Interviewer: The target is a VapC family toxin from Cupriavidus, part of a type II toxin-antitoxin system: MIGLDTCVLVRHFTQDDTPQARHASRVIASFSSGCRGFVPLAALVELVWVLKKRYAFTRKRITRVLVAFLESHWIVLESYATVCRAMVRYGKTGIDFGDCVILESCQSMRCRFIYTFDRRASRVPGFRRVPD

The starting design is an 80-residue minibinder: MRAGLEFLKRLADAIKDPEDRAKLQRLIEELEKHPAVAAIVAELFKEAREEQEKKPDPEVLEDLGLIAIGFITAALRRAQ

A model of the two together, with the target as the first chain:
């Protein structure tokens, strides 16, 4: 099993005109039942952030990236059940993907709520603003 | 279960791109042949289904439809 970091994933999904983009896609295409790829949760969350902030990917385009991971036969996602629930929440709520992962991770541990300093996030069910 | 499959069909209807819509329709047809897998997928969307029954949003339904393509694909492969 071979791990994929954020940089490799960014090259694959942005397909810039560099040899690294071709090499990244070749690596990802090479996985099989005998040798699977692994995507850490931290890398997945960072990937979505980079695509949004550095490459101006739209919400719909990010959704297709996330779906591509599910459609990938030989790629294993860390914390698969949490990621699945986070993807559904991302689709139904418009909340940033990183916050969806936080919410679903905390719910999997049966947290009563999640403290935040962010006023926008505190309006999301499950989050509470830290008291002054 | 039956409500869950009907919801997935509703998600397919909400997809604007005809190729994606047809893909989800075909995946749902295959899913119907595998009731245990269908139950797993339906459970994942249960909260969304209940919310969309109360307060429907066509843009949310489309986004969930695209996501359902991925989940059904993965779930059917894992059942092999």
């Amino acid at each position: 099993m071979i791990g994929l970091d954020t940089c490799v994933l960014v090259r694959h999904f942005t397909q810039d005109d560099t040899p690294q983009a071709r090499h990244a896609s070749r690596v990802i295409a090479s996985f099989s039942s005998g040798c699977r790829g692994f995507v850490p949760l931290a890398a997945l969350v960072e990937l979505v952030w980079v695509l949004k902030k550095r490459y101006a990917f739209t919400r719909k385009r990010i959704t297709r990236v996330l779906v591509a991971f599910l459609e990938s036969h030989w790629i294993v996602l860390e914390s698969y059940a949490t990621v699945c629930r986070a993807m559904v929440r991302y689709g139904k709520t418009g909340i940033d993907f990183g916050d969806c992962v936080i919410l679903e991770s905390c719910q999997s541990m049966r947290c009563r709520f999640i403290y935040t300093f962010d006023r926008r996030a505190s309006r999301v069910p499950g989050f509470r603003r830290v008291p002054d | 279960m039956r409500a869950g499959l009907e919801f997935l069909k509703r998600l397919a209807d909400a997809i604007k791109d005809p190729e994606d819509r047809a893909k989800l329709q075909r995946l749902i047809e295959e899913l119907e042949k595998h009731p245990a897998v269908a139950a797993i997928v339906a459970e994942l969307f249960k909260e969304a289904r209940e919310e969309q029954e109360k307060k429907p949003d066509p843009e949310v339904l489309e986004d969930l439809g695209l996501i359902a393509i991925g989940f059904i694909t993965a779930a059917l492969r894992r059942a092999q």

Where do they meet?

Designer: Binder helices 3 and 4, with some help from helix 2, cover a mostly helical site on the target. It combines basic residues, including K60, R64, R89 and K92, with a hydrophobic patch around L70, C84, M87 and V88. Every structure and outcome here is computed, not measured. Each round is compared with the parent, the leading design at that point.

Interviewer: The opening swap is E62D. What does binder E62 touch?

Designer: It forms a salt bridge with target K60. The swap brings a predicted gain and becomes the parent. D62 keeps the bridge, while binder L66 leaves target R64. A shorter acid may hold the same charge pair with less flexibility to give up.

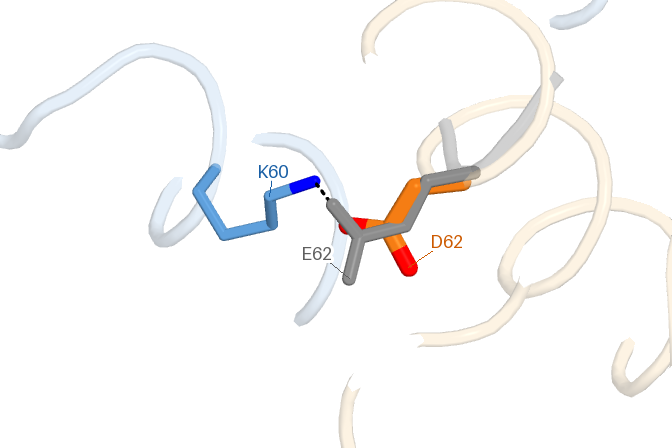
E62D beside target K60, with the old side chain gray, the new one orange and target residues blue. Only one of the repeated predictions is pictured each time, with dashes for its possible hydrogen bonds; the text counts only contacts that most of the models share.

Interviewer: What about D63Q?

Designer: Binder D63 also pairs with target K60, and rests against G91. The ranking holds level, so the parent stays. Q63 keeps G91 and trades the bridge for a hydrogen bond to target T63, which may be a roughly even exchange.

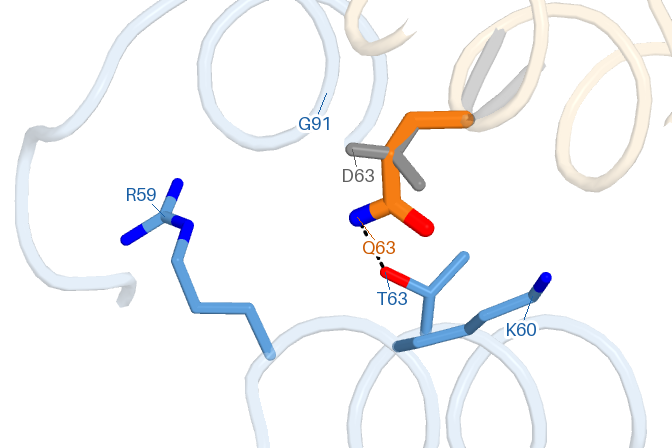
D63Q with target R59, K60, T63 and G91.

Interviewer: E19K reverses a charge on helix 2.

Designer: Binder E19 has no lasting contact with the target. Predicted affinity is essentially unchanged, and the swap is not kept. K19 makes no lasting contact either, so its charge probably matters little.

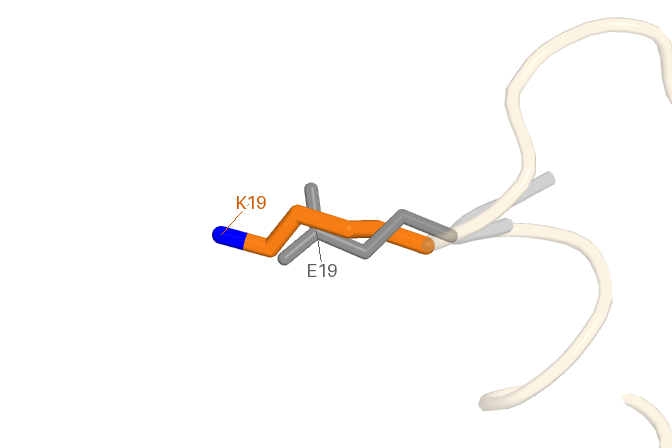
E19K, with no target residue close enough to be drawn.

Interviewer: And I69D, on helix 4?

Designer: Binder I69 only grazes target E71. The result is a large predicted loss. The variant has no reliably placed complex, so there are no new contacts to read. An acid could repel E71, or losing the isoleucine could weaken the binder's own fold.

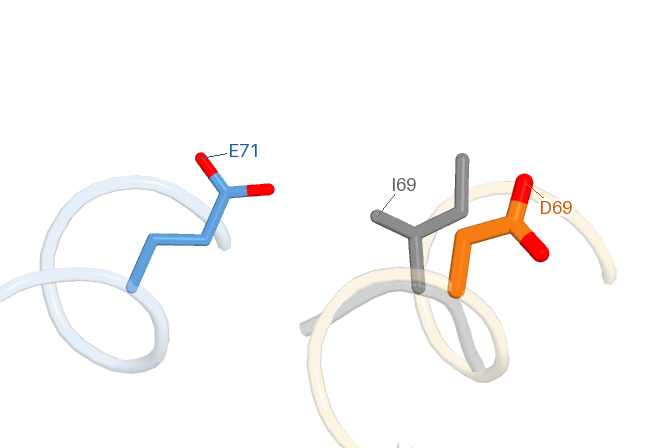
I69D near target E71.

Interviewer: What happens with A48I?

Designer: Binder A48, on helix 3, just brushes target K92. The variant ranks far lower. I48 does lie against K92, but binder L64 loses its own contact with that lysine. The branched side chain probably crowds a tight space.

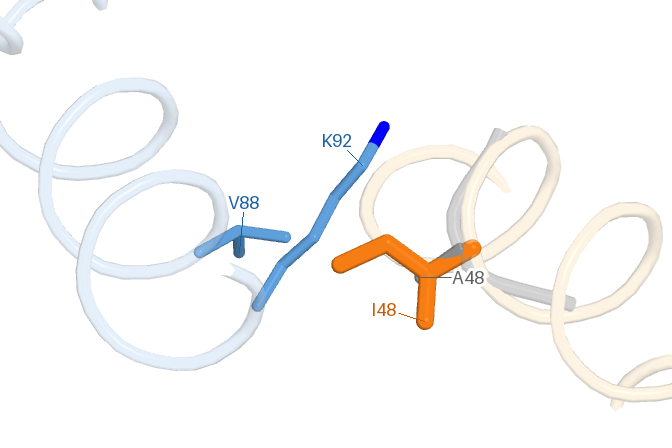
A48I with target V88 and K92.

Interviewer: This round combines A42L, D63Q and A74S.

Designer: Binder A42 has no regular target partner, D63 meets K60 and G91, and A74 lightly touches L70 and Y80. The combination is computed to be favorable, and all three swaps enter the parent. L42 stays off the target, and Q63 lies against K60 and G91. S74 settles against L70 and Y80 and hydrogen-bonds to the tyrosine, while binder R77 shifts a hydrogen bond from target H73 to the S72 backbone. Since D63Q was neutral alone, the serine is a plausible contributor, but nothing isolates it.

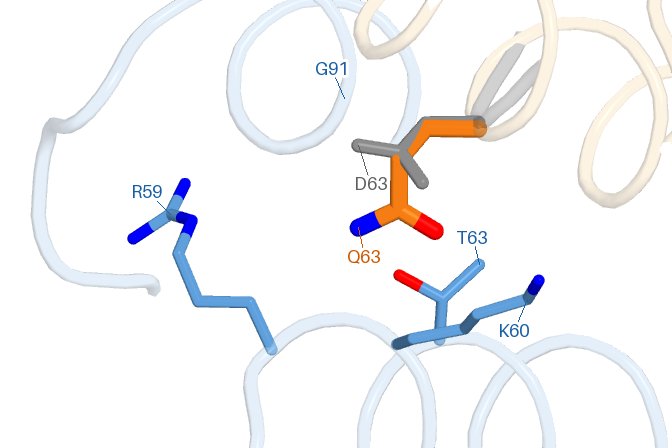
D63Q, one of this round's swaps, with target R59, K60, T63 and G91.

Interviewer: How does E51F fare?

Designer: Binder E51 lies along target K92 and forms a salt bridge with it. Predicted affinity decreases. F51 finds no stable partner, so the design appears to surrender a charge pair for nothing in return.

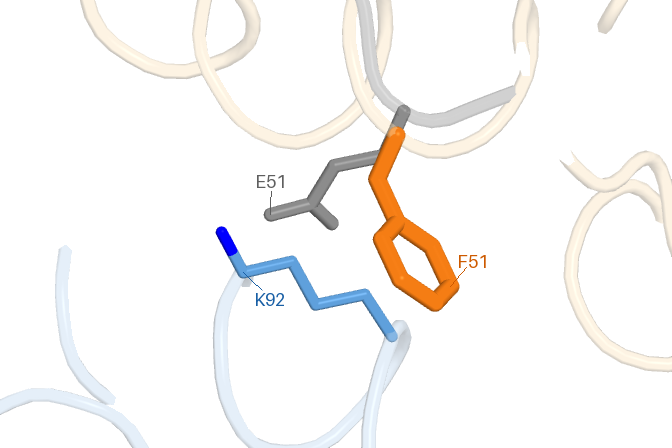
E51F beside target K92.

Interviewer: What about S74R?

Designer: Binder S74 touches target L70 and Y80, with that hydrogen bond to the tyrosine. This swap is a predicted loss. R74 bonds to the target backbone at F69, L70, S72 and I75, but the Y80 bond disappears. Binder R77 also loses its backbone bonds to L70 and S72, and I67 leaves target M87. The long arginine seems to win contacts at its neighbors' expense.

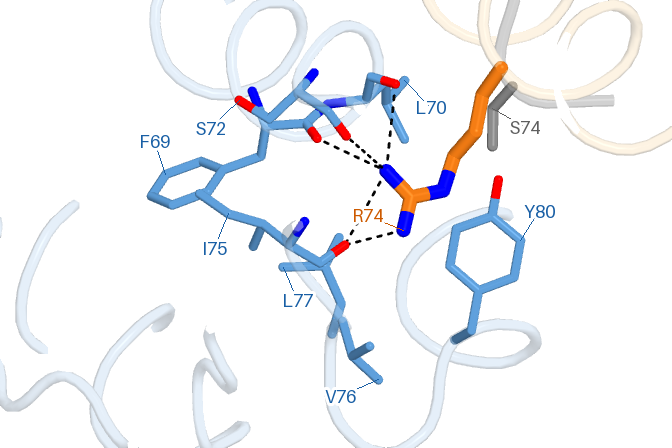
S74R with target residues including F69, L70, S72, I75 and Y80.

Interviewer: Back to position 48, with A48E.

Designer: In this parent, binder A48 skims target V88 and K92. The swap is computed to be unfavorable. E48 touches both and forms a salt bridge with K92, yet binder L44 and F45 lose V88, and L64 loses G91. Taken with the isoleucine, this suggests too little room for a larger side chain, even one with a complementary charge.

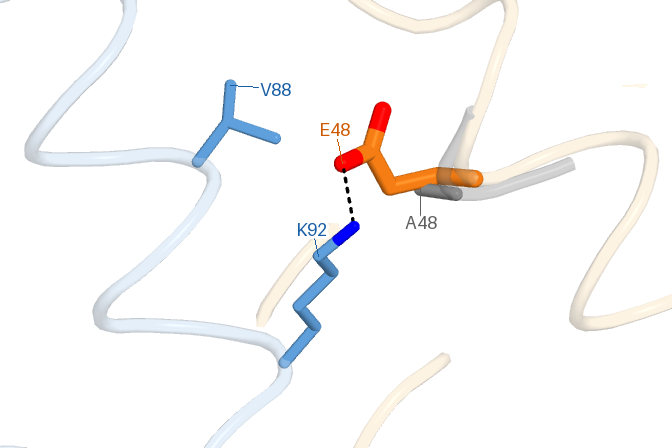
A48E with target V88 and K92.

Interviewer: Now D20Y, Q63Y and F71M together.

Designer: Binder D20 pairs with target R64, Q63 rests on K60 and G91, and F71 covers L70, C84, M87 and V88. The ranking hardly moves, so the parent stands. Y20 gives up the salt bridge, Y63 extends to target R59 and T63, and M71 keeps the patch except for V88. Gains and losses may cancel, but the separate effects are unknown.

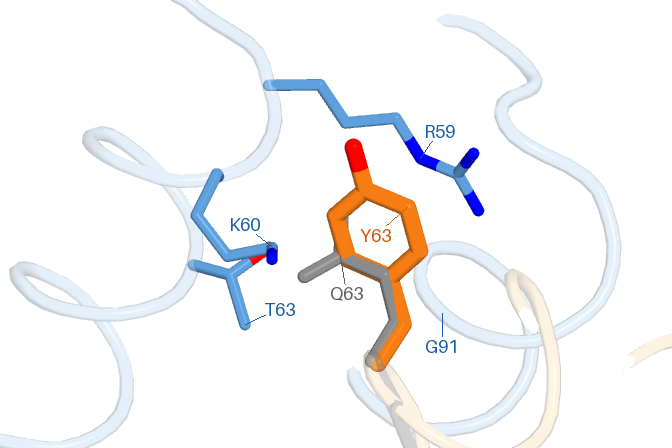
Q63Y, one of this round's swaps, with target R59, K60, T63 and G91.

Interviewer: What does E51D do?

Designer: It shortens the binder acid that lies along target K92. There is no appreciable predicted change, and E51 stays. D51 loses the packing but keeps the salt bridge. Set beside the phenylalanine, that suggests charge matters more here than length.

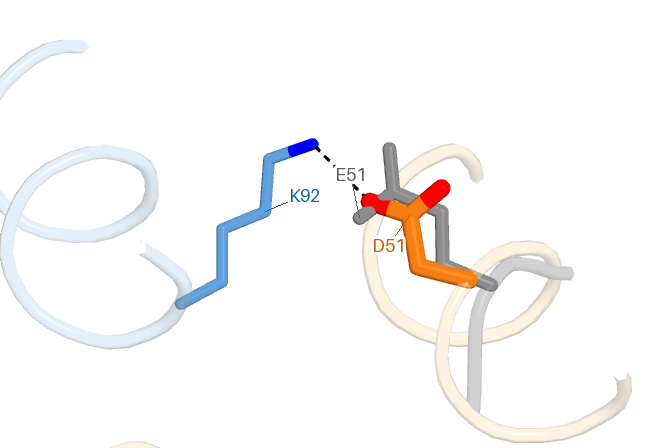
E51D beside target K92.

Interviewer: Take E47D, D62Q and R78F as a group.

Designer: Binder E47 bridges to target R89 and K92, D62 pairs with K60, and R78 leans on Y80. Predicted affinity decreases sharply. D47 hardly reaches K92, Q62 only brushes K60, and F78 has no lasting partner. Binder L44 and F45 also come off V88. Losing salt bridges on both helices is a likely cause, though no single swap can be blamed.

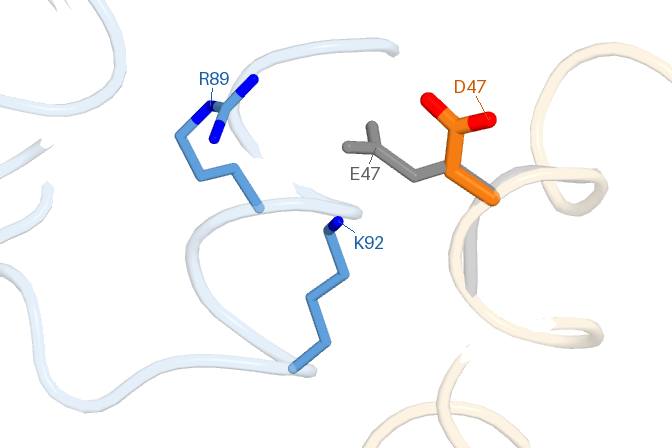
E47D, one of this round's swaps, with target R89 and K92.

Interviewer: And R77L?

Designer: Binder R77 hydrogen-bonds to the target backbone at L70, E71 and S72, and rests against H73. The variant ranks about level and is not carried forward. L77 retains only the H73 contact, and binder L44 and F45 lose V88. Those hydrogen bonds may add little overall, perhaps because water can satisfy the same groups.

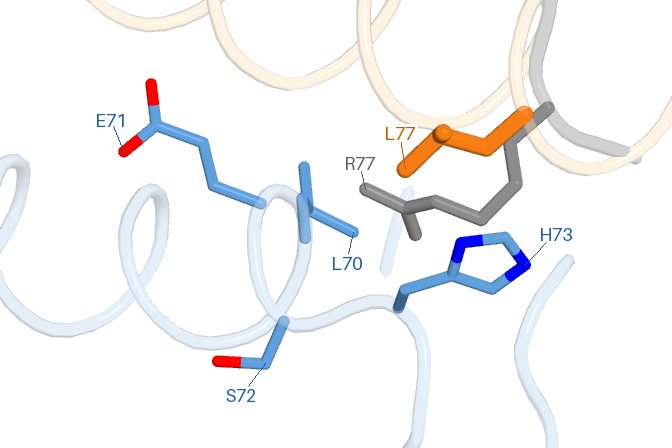
R77L with target L70, E71, S72 and H73.

Interviewer: What about F71I, over the hydrophobic patch?

Designer: Binder F71 contacts target L70, C84, M87 and V88. Predicted affinity increases, and this becomes the parent. Of those partners I71 keeps only C84, and binder L44 loses V88, so the contacts do not explain the gain. A smaller hydrophobic residue might let the helix seat more comfortably, but that is conjecture.

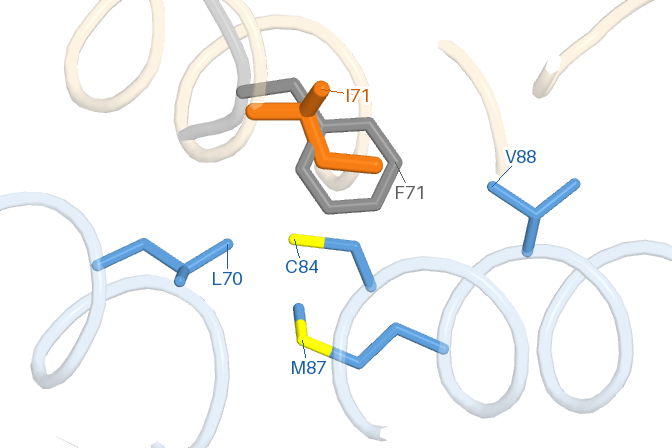
F71I with target L70, C84, M87 and V88.

Interviewer: How does L44Y compare?

Designer: Binder L44 now rests on target R85. The prediction shows neither gain nor loss, so leucine stays. Y44 adds target A81 and C84, but the extra coverage apparently contributes little.

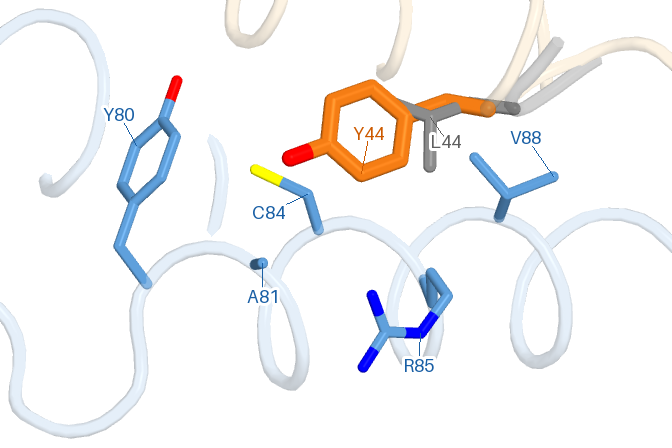
L44Y with target Y80, A81, C84, R85 and V88.

Interviewer: And L44D, at the same position?

Designer: It replaces that same leucine against target R85. Again the ranking is level and the parent stays. D44 only grazes C84, R85 and V88, without forming a salt bridge. With a ring and a small acid both tolerated, this position seems undemanding.

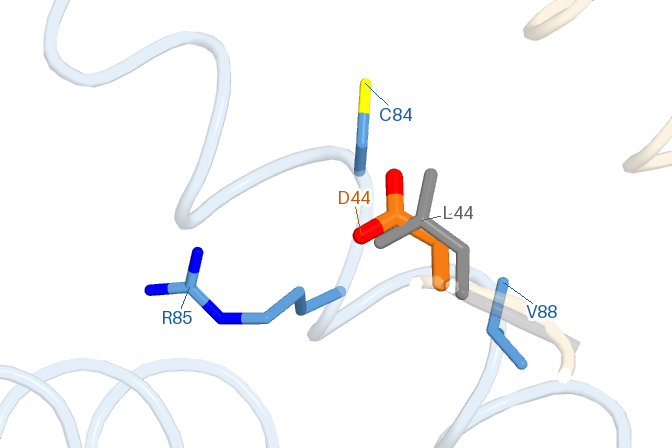
L44D with target C84, R85 and V88.

Interviewer: This round has E51A, I69M and R78W.

Designer: Binder E51 pairs with target K92, I69 brushes E71, and R78 lies against Y80. Together the swaps rank lower. M69 and W78 keep much the same contacts, whereas A51 loses K92. That fits the earlier results at position 51, although the other swaps may share the cost.

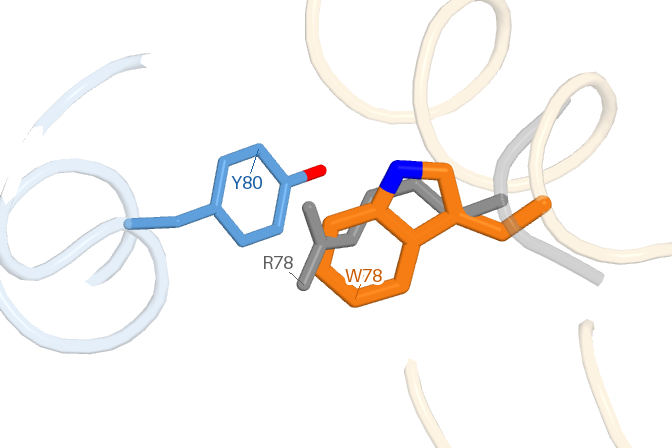
R78W, one of this round's swaps, beside target Y80.

Interviewer: What happens with G70N?

Designer: Binder G70 faces target V67, L70 and E71, making only faint contact. The outcome is a predicted loss. N70 presses against V67 and L70, and binder L66 gains V67. However, L66 leaves target K60, binder D20 loses its bridge to R64, and T73 leaves E71. Adding a side chain probably nudges the binder out of place.

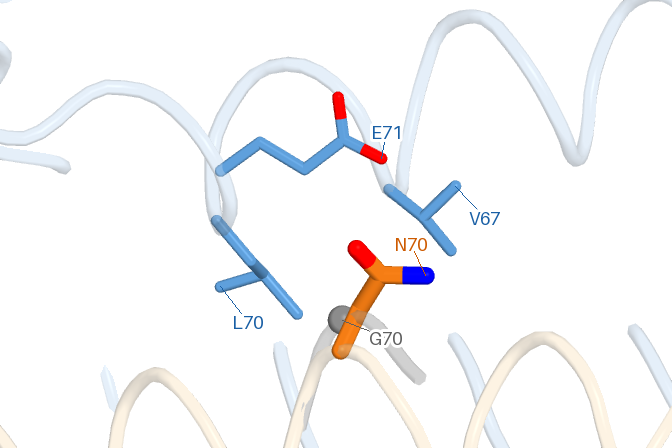
G70N with target V67, L70 and E71.

Interviewer: And K16R?

Designer: Binder K16 sits in a loop, just within reach of target K60. Predicted affinity stays about the same, and the swap is dropped. R16 puts its positive charge near K60, but any repulsion seems mild, perhaps because the spot is open to solvent.

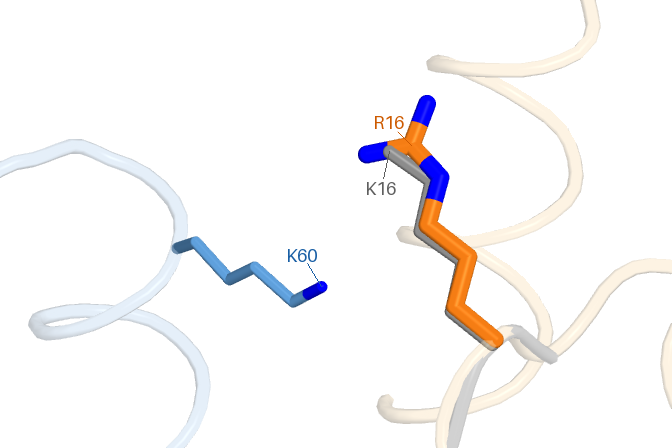
K16R near target K60.

Interviewer: Which design leads overall?

Designer: The one carrying A42L, E62D, D63Q, F71I and A74S. It ranks far higher than the start, and its interface is predicted with confidence.

Its sequence is: MRAGLEFLKRLADAIKDPEDRAKLQRLIEELEKHPAVAAIVLELFKEAREEQEKKPDPEVLDQLGLIAIGIITSALRRAQ

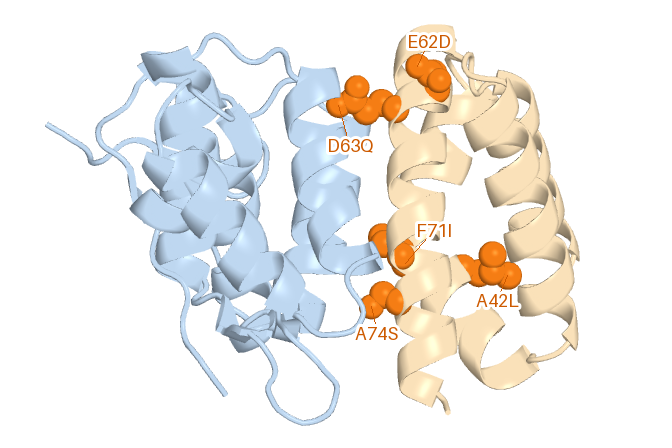
The final complex, with the target pale blue, the binder pale orange and side chains that differ from the start as orange spheres.

Interviewer: So what does this target want from a binder?

Designer: The predictions favor acids facing its basic residues: a short D62 at target K60, and either glutamate or aspartate at binder 51 for K92. The leading design also keeps E47 against R89 and K92, and D20 against R64, though neither is swapped alone.

Between those charges, binder F45, L64 and I67 cover target V88, and isoleucine is preferred to phenylalanine at binder 71, beside C84. At binder 74, a small serine bonded to target Y80 does better than arginine. Binder positions 16, 19, 44, 63 and 77 tolerate the alternatives tried.

The predictions argue against enlarging binder A48 or G70, putting aspartate at 69, or removing the acid at 51. They also discourage adding contacts for their own sake, since a larger side chain in a tight spot tends to dislodge contacts its neighbors already make.